An exposed β-strand edge poses a double chemical problem: a binder has to satisfy its backbone hydrogen bonds while accommodating the polar and nonpolar side chains on either side. Here that edge belonged to the protein-export protein SecB from Ignatzschineria. All structures and effects came from comparing computed models, and nothing was measured.

Target sequence: MSETNQTNEVNQENQASFDILRIYTKNVSLESPSTPEIFKMEVQPEIQIQLSNEEREIEPGIHEVALKVTVTAKSEDKIMFIAEVEQAGLFQLVNFPAEQLQAIRGGYCPNILYPYARQSLDNLISKGGFPPVILSPINFEAVYAERQAQMRADAENMDA

Starting minibinder, 63 residues: SNYYEYLLLQRPGKFKVFVPLPVDEDDTEEEIQELIEEIAEAFEEAESKEEFEEMAEEIFASR

Backbone model:
Amino acid sequence: MSETNQTNEVNQENQASFDILRIYTKNVSLESPSTPEIFKMEVQPEIQIQLSNEEREIEPGIHEVALKVTVTAKSEDKIMFIAEVEQAGLFQLVNFPAEQLQAIRGGYCPNILYPYARQSLDNLISKGGFPPVILSPINFEAVYAERQAQMRADAENMDA
Amino acid sequence: SNYYEYLLLQRPGKFKVFVPLPVDEDDTEEEIQELIEEIAEAFEEAESKEEFEEMAEEIFASR
């Protein structure tokens, strides 16, 4: 009687599978529009970091997830630099239920990509002659889960 | 397909904030940058993370 819950969930030939096939940088850019004059200024920059991620299935079960990170450093209305990295990966995601698949692509995969993007950004900023910027850790899985919980709450409270 | 935008704001000696932006593919780059500037201004003015979150919610609600 009680065995049915686990037996019914397991189809021996349809096990969910996650693999990383490739990690690669799609785009890298650095702009320093106020050089060399900006180097003479004693400044404590404001750091704005814009992040976006997109996903697409390129073949059945194979998904590209791309995380774009743009770091803008400003001081007194002058841009010190804009450093951008688009970090991507090919992931094999097979036999996941749709909800789990979306959580993997929207949370788990960006978590995997972020340290690679951070390291690339560190290198770019150093090549620009600027002091390092320490990017805060981000838990994309937690962010995704919170966003999904909010969407469910909004749907239940849909009452015009 | 899925499209997500986030803003992380930090500067020395101040709390850090991470803000999921309520935008989609229909928003223009100009509209997104205007939103980012409003959020950045709120970050400069706020004295705590909680105060910032309240200010950000008001900005989002006005859209």

At the start, the binder's first strand paired with the target edge, with binder Tyr4, Tyr6, Leu8 and Gln10 making backbone hydrogen bonds to target Asn53, Leu51, Ile49 and Ile47, respectively. Phe18, on the binder's second strand, rested against target Ile138 and Val143. The binder's first helix faced target Glu46, Gln48 and Gln50. Every mutation was made in the binder and judged against the running best.

Round 1 tried Glu5Arg, which per the model probably left recognition of the target intact. Either side chain at this first-strand position hydrogen-bonded to target Gln50 and lay against Ser52. Both partners are uncharged, which may explain why the charge reversal was tolerated. The starting design remained the running best.

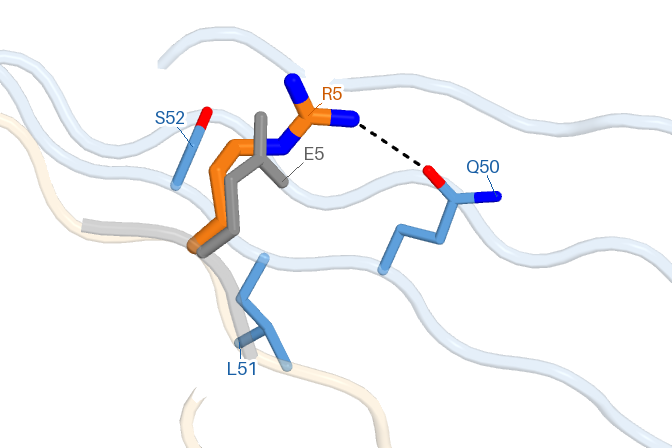
Glu5Arg beside target Gln50, Leu51 and Ser52, with the old side chain gray, the new one orange and target residues blue. The close-ups each come from a single predicted structure, whose polar contacts are dashed; the text follows the consensus of the predictions, so the two can differ.

With Ser1Ala + Glu5Arg in round 2, the binder's predicted hold on the target was essentially unchanged. The terminal serine had only grazed target Glu55, and alanine made no lasting contact. Arg5 again preserved the contacts with target Gln50 and Ser52. Neither mutation was kept.

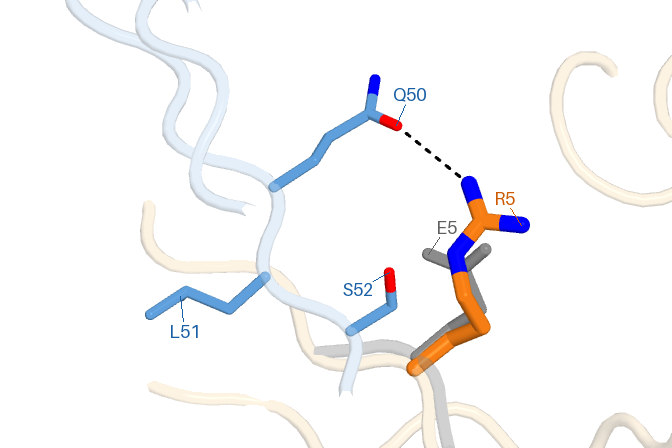
The Glu5Arg part of the pair, with target Gln50, Leu51 and Ser52.

In round 3, Ile32Gln made computed binding no different. This first-helix isoleucine had been at the fringe of target Gln50, and glutamine found no stable partner. Binder Gln33 lost its hydrogen bond to Gln50, while the binder backbone gained bonds to target Arg147. The mutation was set aside.

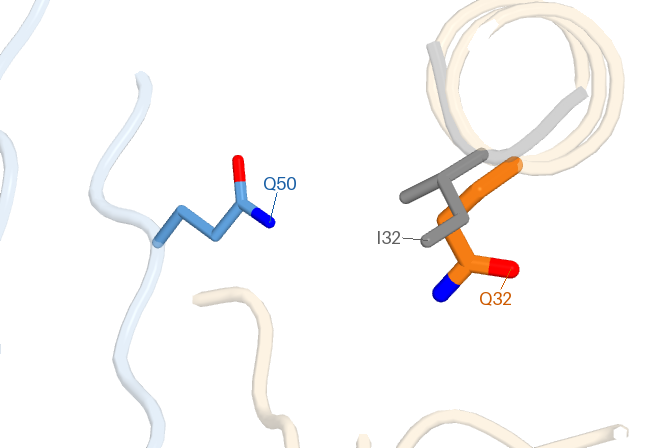
Ile32Gln shown with target Gln50.

When Tyr6Ile was introduced in round 4, predicted binding improved. Isoleucine retained the backbone pairing with target Leu51 and the nonpolar contacts with Leu51, Phe140 and Val143. Nearby, binder Asn2 gained hydrogen bonds to target Asn53 and the Gln102 backbone, and settled against Gly106. A compact, β-branched residue suits a strand, and it may have let this end of the binder sit closer. This became the running best.

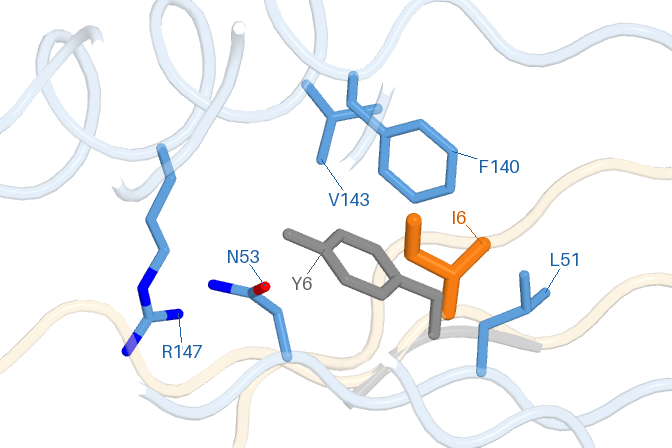
Tyr6Ile among target Leu51, Asn53, Phe140, Val143 and Arg147.

A quick pass on Tyr4His in round 5 suggested that it hurt modelled binding. In the running best, this first-strand tyrosine touched target Asn53, Gly106, Phe140, Val143 and Arg147 and hydrogen-bonded to the Gly106 backbone. Histidine kept the strand pairing but reached only Asn53 and Arg147, and the contacts binder Asn2 had just gained disappeared. The shorter ring apparently could not span the site, so Tyr4 stayed.

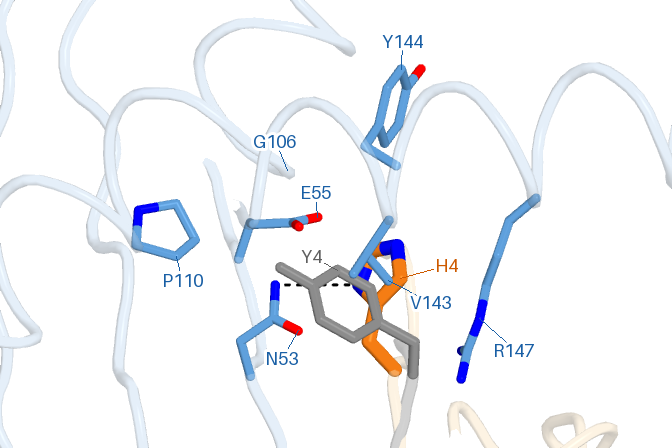
Tyr4His with target Asn53, Gly106, Val143, Arg147 and their neighbors.

The Gln10Leu mutant of round 6 was expected to bind much as the running best did. Both residues paired with and leaned on target Ile47 at the far end of the strand. Leucine also reached target Ile49, but binder Leu8 lost its own side-chain contact there. One nonpolar contact seemed simply to replace another, and Gln10 was retained.

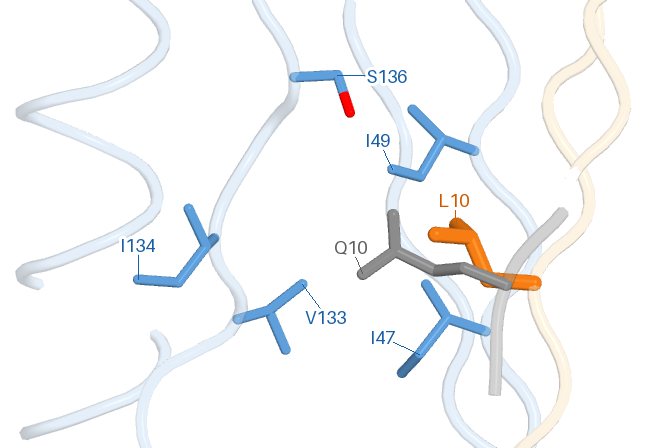
Gln10Leu near target Ile47, Ile49, Val133, Ile134 and Ser136.

Round 7 tried Leu8Ile, which per the model probably enhanced recognition of the target. Isoleucine kept the backbone pairing with target Ile49 and the packing against Ile49 and Leu51, although contact with Ile138 was less evident. Binder Lys16 regained a hydrogen bond to target Ser136. The local contacts offered little explanation, but isoleucine's greater preference for strands may have helped. The mutation was carried forward.

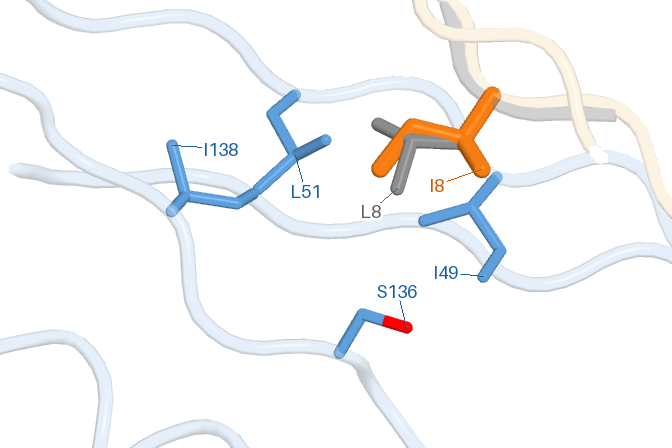
Leu8Ile alongside target Ile49, Leu51, Ser136 and Ile138.

With Phe18Tyr in round 8, the binder's modelled hold loosened. Phenylalanine had reached from the second strand onto target Ile138 and Val143, whereas tyrosine kept no consistent target contact. Burying a hydroxyl without a partner is costly, which plausibly pushed the ring off this nonpolar patch. Phe18 stayed.

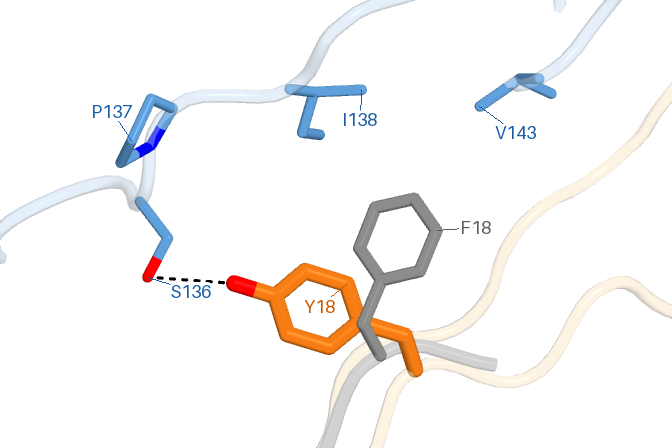
Phe18Tyr with target Ser136, Pro137, Ile138 and Val143.

In round 9, Ala40Met made predicted binding weaker. The first-helix alanine had no regular contact with the target, and methionine only brushed target Gln48 and Lys74. Meanwhile, binder Gln33 lost its hydrogen bond to target Gln50. The added bulk may have shifted the helix without offering useful packing, and the mutation was dropped.

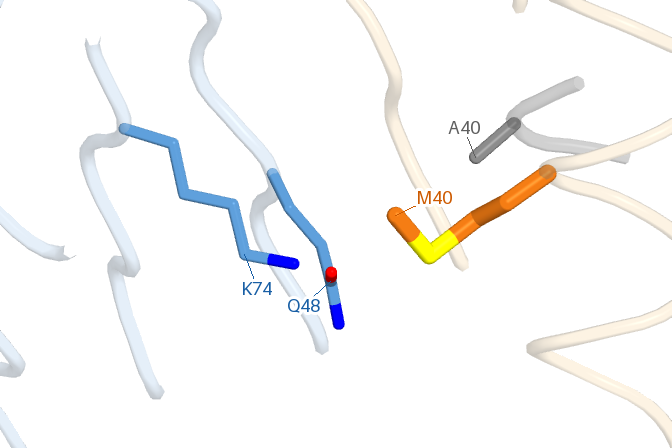
Ala40Met shown with target Gln48 and Lys74.

When Tyr4Gln was introduced in round 10, computed binding held steady. Glutamine kept the pairing with target Asn53 and the contact with Val143. It gave up tyrosine's wider packing and the bond to the Gly106 backbone, but hydrogen-bonded to target Arg147. That bond, which histidine had not made, may have compensated, so an aromatic ring did not appear essential. The running best kept Tyr4.

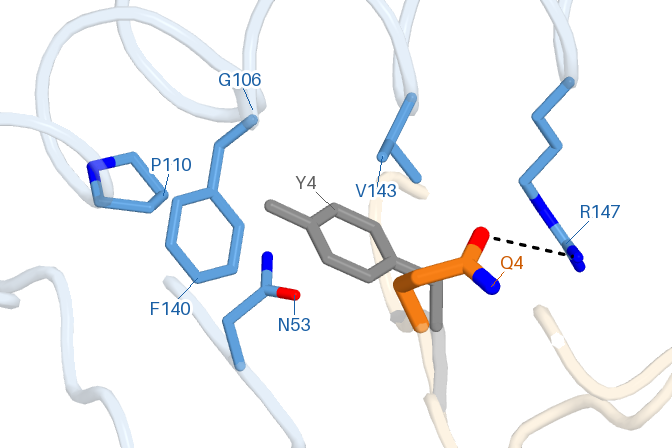
Tyr4Gln among target Asn53, Gly106, Pro110, Phe140, Val143 and Arg147.

A quick pass on Glu44Arg in round 11 indicated that it helped predicted binding. The first-helix glutamate had placed a negative charge close to target Glu46. Arginine instead lay against Glu46 and formed a salt bridge, probably turning repulsion into attraction. Binder Glu37 also gained a salt bridge to target Lys74, although binder Asn2 and Leu7 lost contacts with target Asn53 and Gln48, respectively. Arg44 joined Ile6 and Ile8 in the running best.

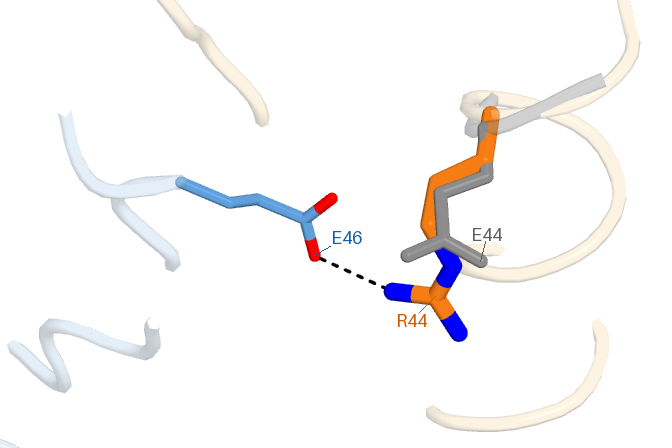
Glu44Arg opposite target Glu46.

The Glu5Arg mutant, made on this new background in round 12, was expected to bind about as well as the running best. Arginine kept the hydrogen bond to target Gln50 but lost the contact with Ser52. Binder Tyr4 traded its strand pairing with target Asn53 for another hydrogen bond to that residue, and binder Leu7 regained contact with target Gln48. The mutation was not adopted in this round.

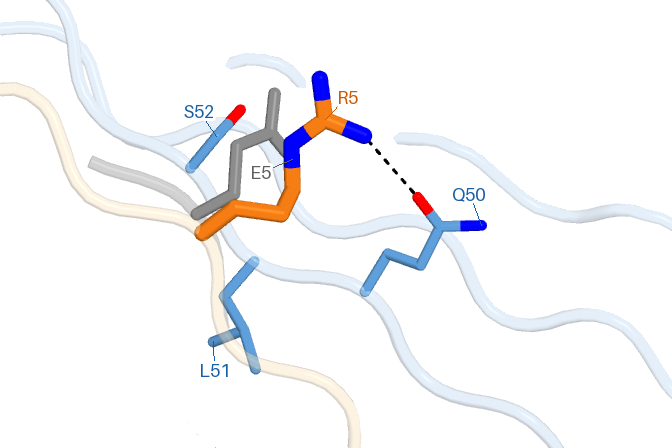
Glu5Arg next to target Gln50, Leu51 and Ser52.

Round 13 tried Ile36Val, which per the model probably left recognition intact. Isoleucine in the first helix had rested on target Gln50, while the shorter valine only skimmed Gln48 and Gln50. Binder Leu7 again picked up Gln48. Hydrocarbon contact from position 36 to this polar surface seemed to count for little, and the running best was unchanged.

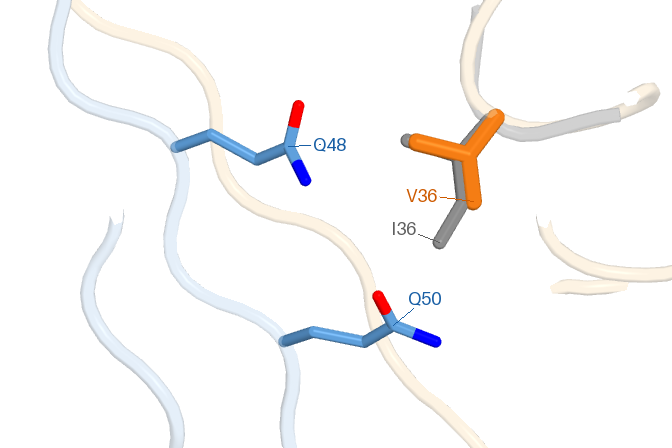
Ile36Val facing target Gln48 and Gln50.

With Ile6Arg in round 14, the predicted hold on the target loosened. Arginine maintained the strand pairing and touched target Leu51 and Val143, but lost Phe140. Binder Asn2 also lost its hydrogen bonds to target Glu55 and the Gln102 backbone. A long, charged side chain probably fitted this nonpolar patch poorly, consistent with the earlier preference for compact isoleucine over tyrosine. Ile6 stayed.

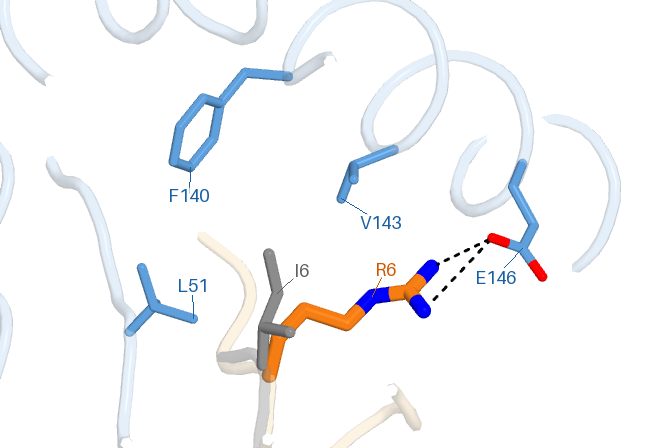
Ile6Arg with target Leu51, Phe140, Val143 and Glu146.

In round 15, Leu7Trp made modelled binding far weaker. Leucine, in the middle of the first strand, had made only glancing contact with target Gln48 and Ile49, and tryptophan lay more fully against Gln48. Binder Tyr3 lost a backbone hydrogen bond to target Arg147, while binder Asn2 gained one to target Asn53. These changes did not explain so large a decline, though the bulky indole may have crowded the paired strands. Leu7 was retained.

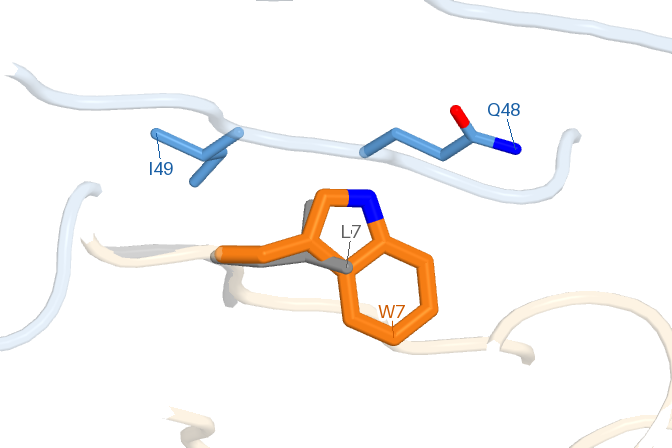
Leu7Trp beside target Gln48 and Ile49.

When Glu5Met was introduced in round 16, predicted binding held steady. Methionine still lay against target Ser52 but made no hydrogen bond to Gln50, which suggested that this bond was dispensable. Acidic, basic and nonpolar residues had so far performed alike here, and methionine was not kept.

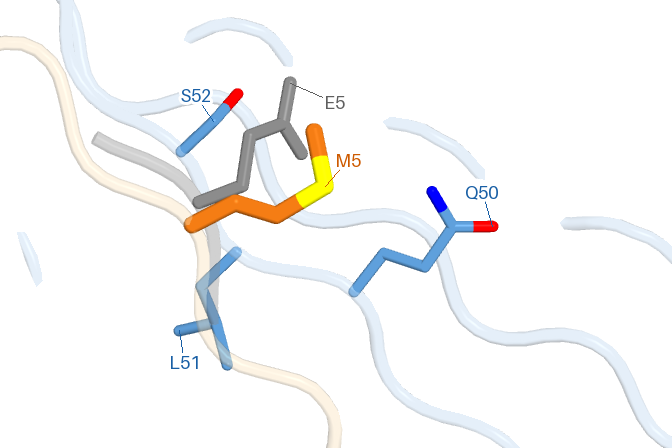
Glu5Met near target Gln50, Leu51 and Ser52.

A quick pass on Glu5Arg + Ile36Val in round 17 suggested that the pair helped computed binding. Arg5 preserved the contacts with target Gln50 and Ser52, while Val36 eased away from Gln50. Binder Asn2 gained a backbone hydrogen bond to target Asn53, and binder Tyr4 changed its bonding to Asn53 as in round 12. Neither mutation had helped alone on this background, so the gain appeared to need both, for reasons the contacts did not settle. Both were carried forward.

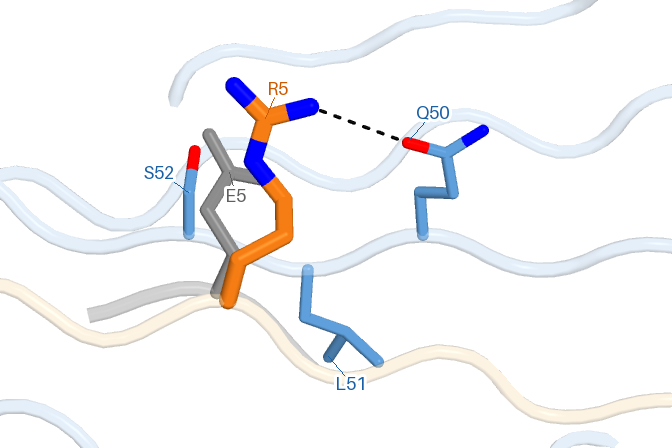
Glu5Arg in the double mutant, with target Gln50, Leu51 and Ser52.

The Leu9Ser mutant of round 18 was expected to bind less avidly than the running best. Leucine on the first strand had covered target Gln48, whereas serine scarcely reached Ile47 or Gln48. The small polar side chain probably supplied too little packing surface, and Leu9 stayed.

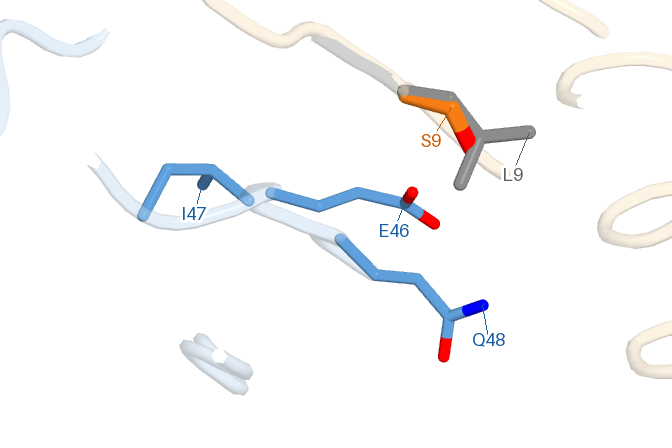
Leu9Ser alongside target Glu46, Ile47 and Gln48.

The best design overall came from round 17 and carried Glu5Arg + Tyr6Ile + Leu8Ile + Ile36Val + Glu44Arg. It was predicted to bind far better than the starting design, and its interface was modelled with confidence.

Final sequence: SNYYRILILQRPGKFKVFVPLPVDEDDTEEEIQELVEEIAEAFREAESKEEFEEMAEEIFASR

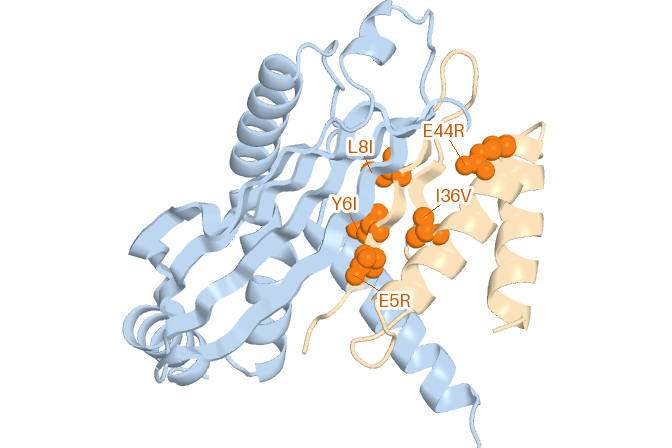
The final complex, with the target pale blue, the binder pale orange and side chains that differ from the start as orange spheres.

Taken together, the predictions favored a binder strand running along target Ile47 to Asn53, with backbone pairing at binder positions 6, 8 and 10. Compact, β-branched isoleucine was preferred at 6 and 8, facing the nonpolar surface around target Ile49, Leu51 and Val143. Binder Phe18 covered target Ile138 and Val143, and binder Leu9 covered target Gln48. Position 4 accepted tyrosine or glutamine, each able to hydrogen-bond to a target helix. Near target Glu46, positive charge was favored, with binder Arg44 joining Arg11, while binder Glu37 complemented target Lys74.

Binder positions 5, 10, 32 and 36 tolerated the single changes tried, and Arg5 and Val36 were favored only together. The models argued against an acid at binder position 44, histidine at 4, tyrosine or arginine at 6, serine at 9, an added hydroxyl at 18, methionine at 40 and, most strongly, tryptophan at 7.